# Side-chain swaps in a minibinder against a Sel1 repeat-containing protein

The target is a Sel1 repeat-containing protein, or possibly one domain of it.

Target sequence: MADMEEKIQYMLDLCEQGDPDACALMGKELFFGWNLKQDLDKAFRYLTVAAECGHDLSQFLLGSMYGSGRGTEKNPELAYKWFLAAAEQGIAEAMYNVACYLMGKGGEEDRALAKEWLVKSANAGYDSAYDMLSDLDD

Starting minibinder: MMSAKEKFEKGDFNFSLEDLIILSNYFDAEEVISSFKKLLKEEGPTQIQKRQVEDSMAVFKKLKKV

Predicted starting complex, target first:
Amino acid sequence: MADMEEKIQYMLDLCEQGDPDACALMGKELFFGWNLKQDLDKAFRYLTVAAECGHDLSQFLLGSMYGSGRGTEKNPELAYKWFLAAAEQGIAEAMYNVACYLMGKGGEEDRALAKEWLVKSANAGYDSAYDMLSDLDD
Amino acid sequence: MMSAKEKFEKGDFNFSLEDLIILSNYFDAEEVISSFKKLLKEEGPTQIQKRQVEDSMAVFKKLKKV
Repeated sequence: MADMEEKIQYMLDLCEQGDPDACALMGKELFFGWNLKQDLDKAFRYLTVAAECGHDLSQFLLGSMYGSGRGTEKNPELAYKWFLAAAEQGIAEAMYNVACYLMGKGGEEDRALAKEWLVKSANAGYDSAYDMLSDLDD
Repeated sequence: MMSAKEKFEKGDFNFSLEDLIILSNYFDAEEVISSFKKLLKEEGPTQIQKRQVEDSMAVFKKLKKV
């Protein structure tokens, strides 16, 4: 118990020092709250550090936080920025979210680009992209 | 204890911080790192799952130093 708590605190201390690996894991843990008590303010800070260092899952989660206003003010433009970064690294759900943002813009070029991202998302294994492509063809 | 080690055998890619602390306290570092690397070489895991394993391994290495 003390050894567990000491190592948890050690990881939190690394996060406060800006260690990207610690921030990526601890940011995820605090975001979901499954193993540690959820703390969206810390999750936002730690995931931001990891995302700025290029960590793909952290970029995806940070995009989600901006898109929903969890741990930060809702900001669809910043959500798009971070989902795009994660999508360019191959995160299939981020590709789907980029497509959804572009569809919301409503332009002909935006729709075409959104379809391209949906194809990539489906090919990368995100099955909801197939449903969206089908809906767009209807 | 057994639960954390069993994840390598079952091909479970999701290691909690508690799992990693247990691995760092009770198992040989080279053995655990080899097990993580074996998971990364498997066919089938998604990019997110591989990222989760890479994150777990990086954190395990930090925990082992304490």

All structures and binding effects here are predictions from modelled interfaces, and none is measured.

## L17->F and L63->M

Binder L17, in helix 2, rests against target I8, L25 and M26, and its backbone hydrogen-bonds to target E29. L63, in helix 4, lies on target K7 and M11. Within the binder, these swaps sharply decrease predicted affinity for the target. The mutant has no reliable docked position. One of these sites may be particular about shape, but we cannot tell which.

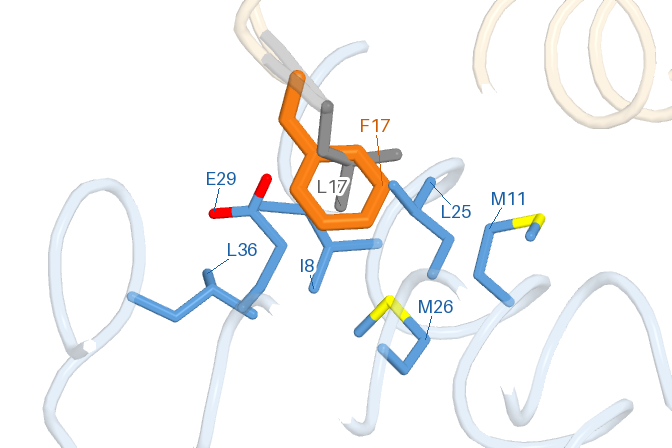
L17->F near target I8, L25 and M26, with the old side chain gray, the new one orange and target residues blue. In every panel, a dashed line is a polar contact in that particular model; only those that persist from model to model count as bonds in the text.

## L17->I

Here only the leucine facing target I8, L25 and M26 changes. Introducing L17->I raises predicted affinity, and this becomes the baseline. I17 keeps L25, M26 and the backbone bond, and adds side-on contact with target E29 and L36, while binder I21 takes over target I8. Branching nearer the backbone probably suits this greasy patch.

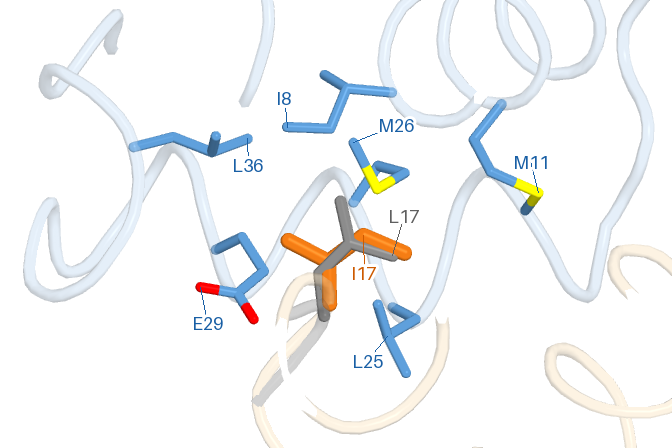
L17->I among target I8, L25, M26, E29 and L36.

## Q47->R and E54->Q

In helix 4, binder Q47 hydrogen-bonds to target D56 and the Q89 backbone and leans on G90 and I91. Binder E54 has no lasting contact. Should both swaps be made, predicted recognition will continue essentially unaltered, so the baseline stands. R47 keeps the Q89 bond and lies along Q89, G90 and I91 but misses D56, perhaps an even trade.

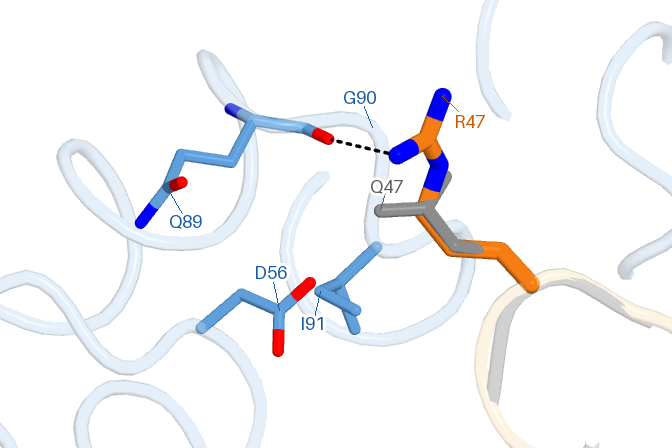
Q47->R beside target D56, Q89, G90 and I91.

## M1->S, F8->L and Q47->R

The same swap of the glutamine bonded to target D56 and Q89 now comes with two away from the interface, at the binder's N-terminus and in helix 1. Built from the baseline, this mutant is the stronger predicted binder, and all three swaps carry forward. This time R47 forms a salt bridge with D56, still touching G90 and I91. The charge pairing plausibly helps, though S1 and L8 could contribute indirectly.

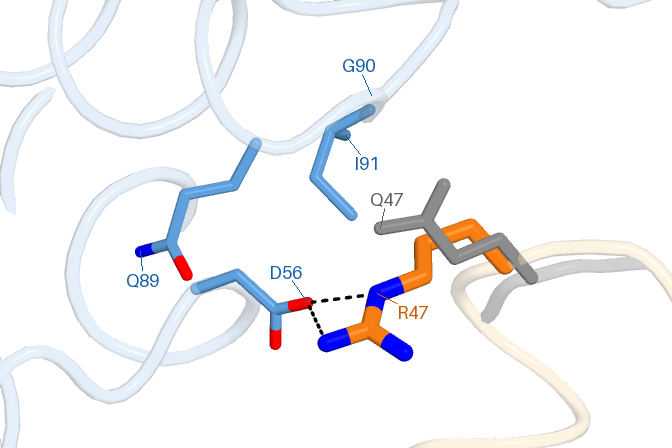
Q47->R with target D56, G90 and I91.

## F15->V, R47->Q and K62->L

Binder F15, in a loop, grazes target E29. R47 pairs with target D56, and K62, in helix 4, with target D19 and D21. Together these changes barely alter predicted affinity, and none is kept. V15 makes no contact, Q47 regains its hydrogen bonds, and L62 meets target L14 and A22 and makes a backbone bond with Y10. These gains may offset the lost salt bridges.

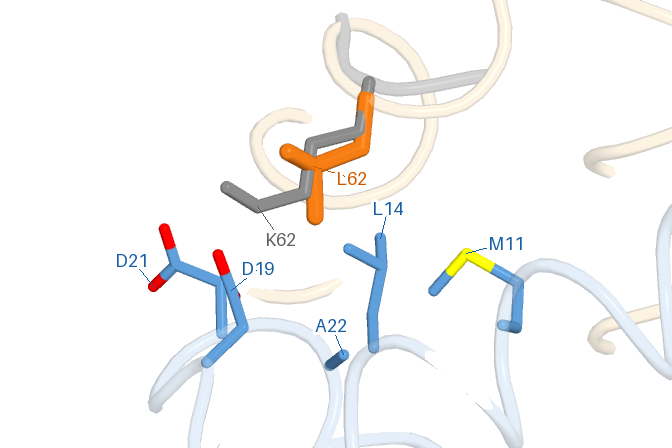
K62->L near target L14, D19, D21 and A22.

## I17->L, Y26->N and R51->Q

Binder I17 fills the patch around target L25, Y26 has no steady partner, and R51, in helix 4, lies on target H55 and L57 and pairs with D56. Introducing these swaps lowers predicted affinity. L17 trades L36 for I8, Q51 touches H55 and D56 without a salt bridge, and binder R47 and I48 leave target I91. Both the leucine and the lost charge are likely costs.

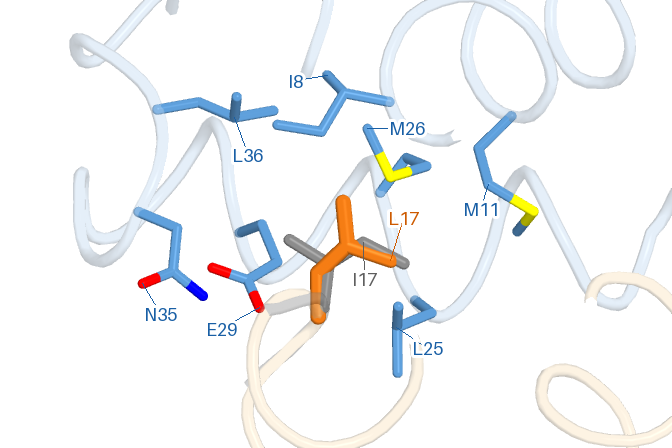
I17->L among target I8, L25, M26 and L36.

## R51->L

This swap removes only the arginine that spans target H55, D56 and L57. With it, predicted recognition deteriorates severely. L51 holds nothing steadily, and binder R47 slips off target I91. Leucine has neither the reach nor the charge for D56, which suggests that R51 anchors this end of helix 4.

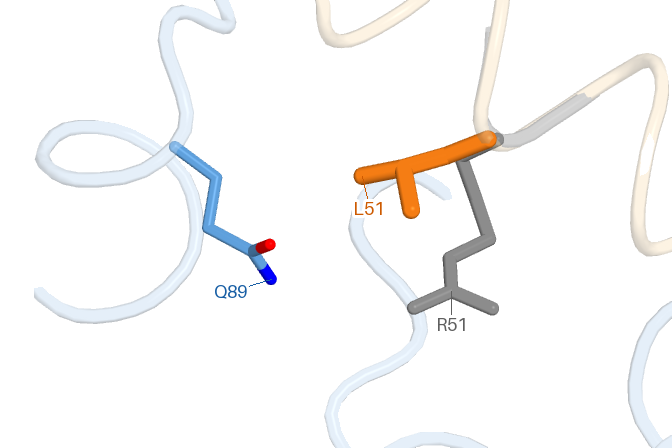
R51->L near target Q89, with the old binder laid onto the new pose.

## Y26->R, A58->F and K62->N

Binder Y26 is off the interface, A58 sits against target D21, and K62 bridges D19 and D21. Compared with the baseline, this mutant is predicted to bind far more weakly. R26 finds no partner, F58 still meets D21, and N62 only brushes target Y10 and L14. The salt bridges go with little in return, and a ring may sit poorly against the aspartate.

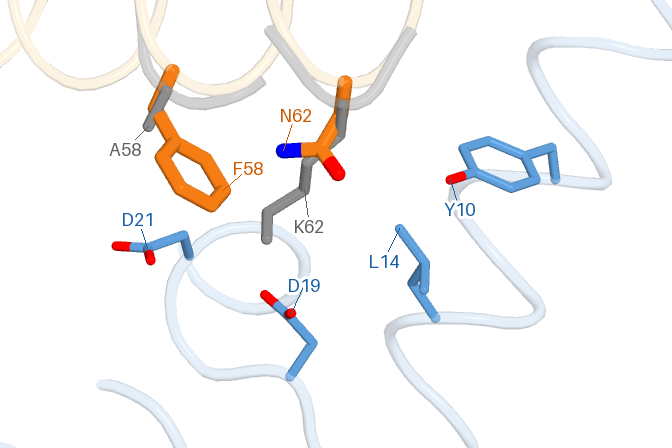
K62->N and A58->F near target Y10, L14, D19 and D21.

## I17->E and R47->E

Binder I17 touches target L25, M26, E29 and L36, while R47 pairs with target D56. Two glutamates here greatly decrease predicted affinity, leaving no dependable pose. Either could be responsible: one puts a charge in a hydrophobic patch beside E29, and the other presumably repels D56.

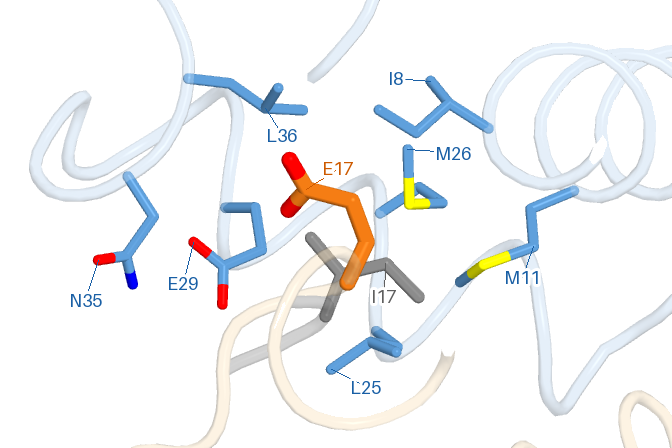
I17->E with target L25, M26, E29 and L36.

## S24->T and K62->Q

Binder S24, in helix 2, hydrogen-bonds to target K7, and K62 pairs with the two aspartates. Introducing these swaps lowers predicted affinity. T24 hardly reaches K7, and binder L63 loses it too. Q62 touches target L14 and hydrogen-bonds to D19, but makes no salt bridge. Weakened polar contacts at both sites probably add up.

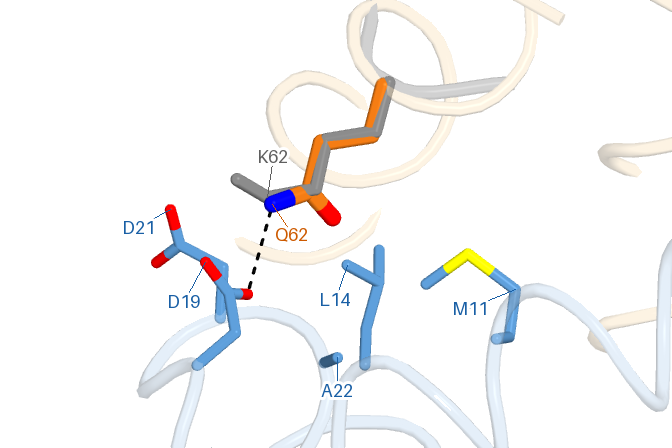
K62->Q near target L14, D19 and D21.

## Y26->E and E30->K

Neither binder Y26, in helix 2, nor E30, in helix 3, steadily touches the target. Should they be swapped, predicted recognition will stay about the same, and the baseline is retained. The new residues make no contacts either, which likely explains why their charges matter little.

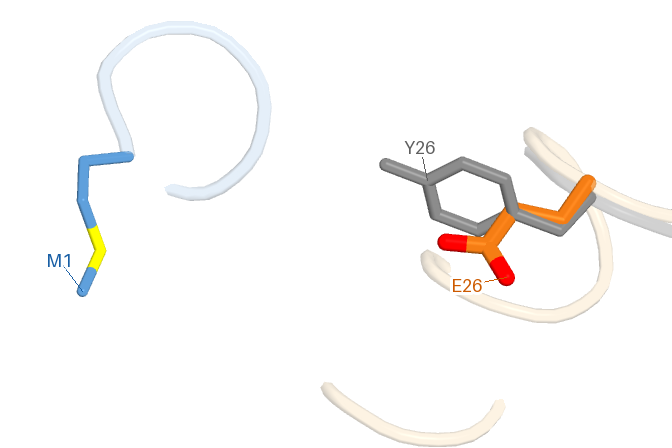
Y26->E with target M1.

## F15->N and N25->Y

Binder F15 skims target E29, and N25, in helix 2, hydrogen-bonds to target D3 and K7. This mutant is a weaker predicted binder than the baseline. N15 stays marginal, and Y25 merely grazes D3. The ring seems unable to stand in for the small amide that served both partners.

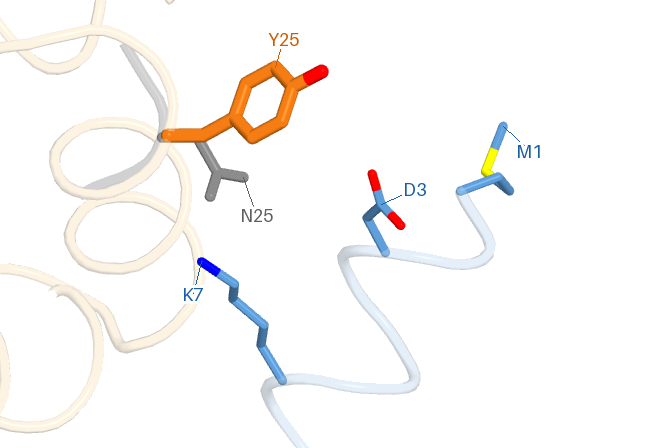
N25->Y near target M1, D3 and K7.

## F27->Y and M57->I

Binder F27, in a loop, and M57, in helix 4, both lack steady target contacts. Within the binder, these changes increase predicted affinity, and both join the baseline. Neither new residue engages the target, though binder L20 now reaches target L25. A subtle repositioning of the helices is possible, but the contacts do not really explain the gain.

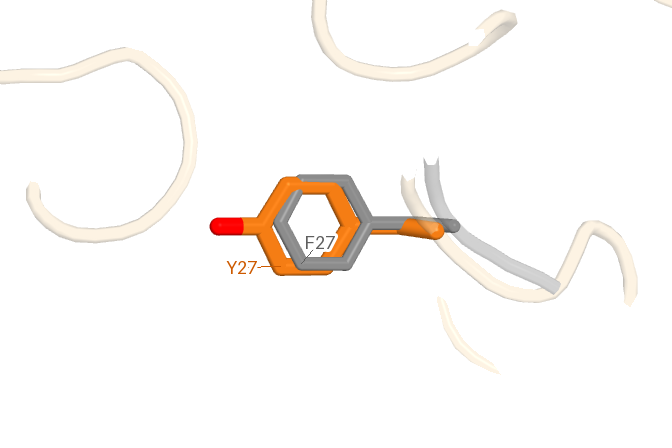
F27->Y, with no target residue close enough to draw.

## I21->D and K62->R

Binder I21, in helix 2, covers target M4, K7 and I8, and K62 bridges D19 and D21. Introducing these swaps lowers predicted affinity steeply. R62 preserves both bridges. The new aspartate pairs with target K7 but gives up I8, and binder I17 loses L25, M26 and its backbone bond. The likelier culprit is the charge at 21, unsettling the hydrophobic contacts.

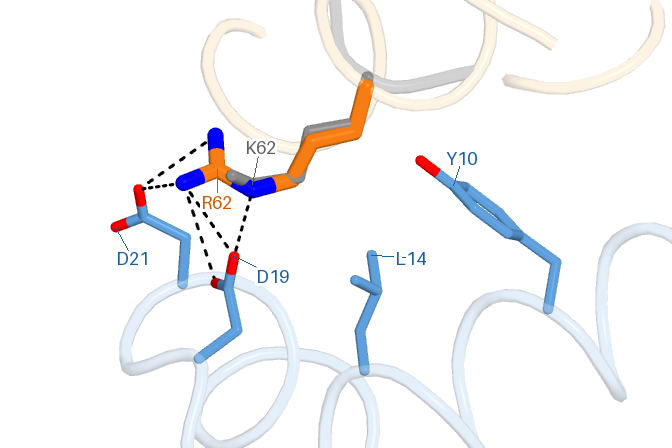
K62->R beside target L14, D19 and D21.

## D55->S

Binder D55, in helix 4, lies against target H55 and hydrogen-bonds to it. With serine here, predicted recognition deteriorates drastically. S55 bonds to target D21 instead, and contacts shift as far away as helix 2, where binder L20 leaves target L25 and I22 leaves M4. The histidine contact appears to hold the binder in register.

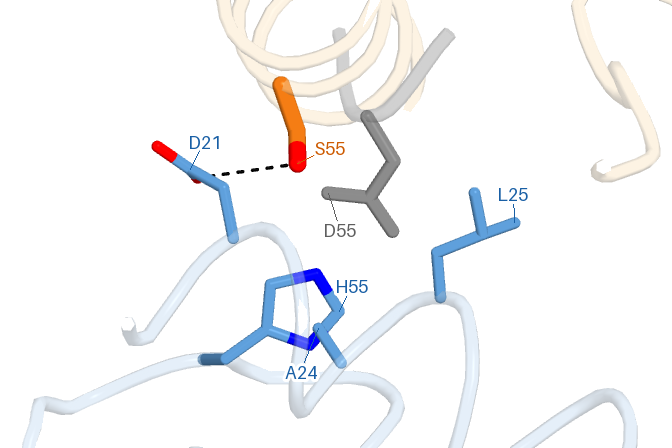
D55->S with target D21 and H55.

## I17->M and R47->K

Binder I17 occupies the patch between target L25 and L36, and R47 touches D56, G90 and I91. Made from the baseline, this conservative mutant is the weaker predicted binder. M17 exchanges L36 for M11. K47 keeps the salt bridge but leaves G90 and I91, and binder I48 also loses I91. Shape seems to matter beyond charge and greasiness.

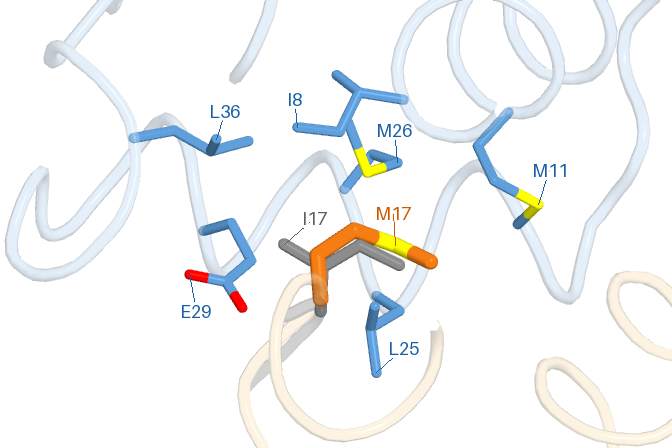
I17->M among target M11, L25, M26 and L36.

## S16->H, I17->N and A58->V

Binder S16, in the loop before helix 2, touches target N35, I17 sits on the L25 patch, and A58 abuts target D21. These changes greatly decrease predicted affinity. H16 gains target E29, W34 and a hydrogen bond to N35, and V58 keeps D21, but N17 has only a hydrogen bond to E29. The lost hydrophobic contact probably outweighs the additions.

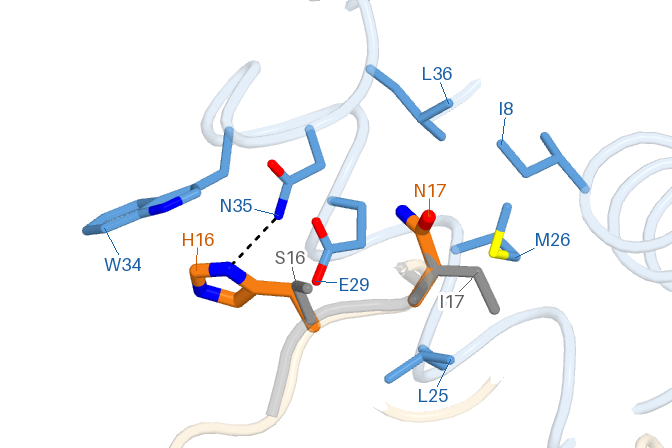
I17->N and S16->H near target L25, M26, E29, W34 and N35.

## R47->Q and L63->R

Binder R47 pairs with target D56, and L63 rests on target K7 and M11. Introducing these swaps lowers predicted affinity drastically, and no trustworthy pose emerges. Glutamine at 47 was tolerated earlier, so suspicion falls on R63, a positive charge placed against a methionine and a lysine.

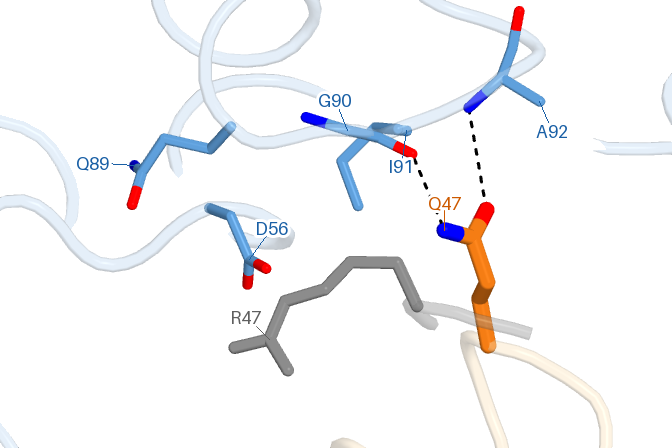
R47->Q near target D56, Q89, G90 and I91.

## What the target wants

The best design carries M1->S, F8->L, L17->I, F27->Y, Q47->R and M57->I. It has a confidently modelled interface and is predicted to bind far better than the start.

Final sequence: SMSAKEKLEKGDFNFSIEDLIILSNYYDAEEVISSFKKLLKEEGPTRIQKRQVEDSIAVFKKLKKV

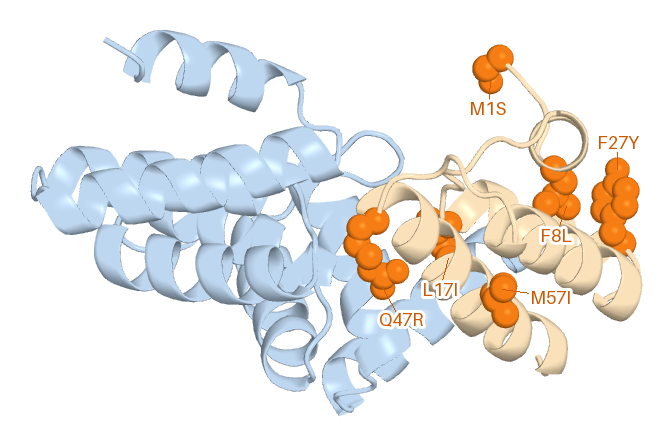
The final complex, with the target pale blue, the binder pale orange and the changed side chains as orange spheres.

The predictions favor a hydrophobic center: binder I17 on target L25, M26 and L36, I21 on M4 and I8, and L63 on M11. Isoleucine beats leucine at 17 on its own, and every mutant with a polar or charged residue at these positions fares much worse, though always alongside other swaps.

Around that center, they favor specific polar partners. The clearest are binder R51 for target D56 and binder D55 for target H55, each costly to replace singly. Small hydrogen-bonding residues at 24 and 25 suit target K7 and D3. Arginine suits 47, with glutamine tolerable. At 62, lysine pairs with the target's aspartates, and leucine reaching target L14 looks workable, whereas the amides appear only in weaker mutants.

On these predictions, avoid burying charge in the center, putting an acid at 47, or shortening 51 and 55. Enlarging 58 has no support either. Positions 26 and 30 appear permissive, although other swaps outside the interface may still shift the fit.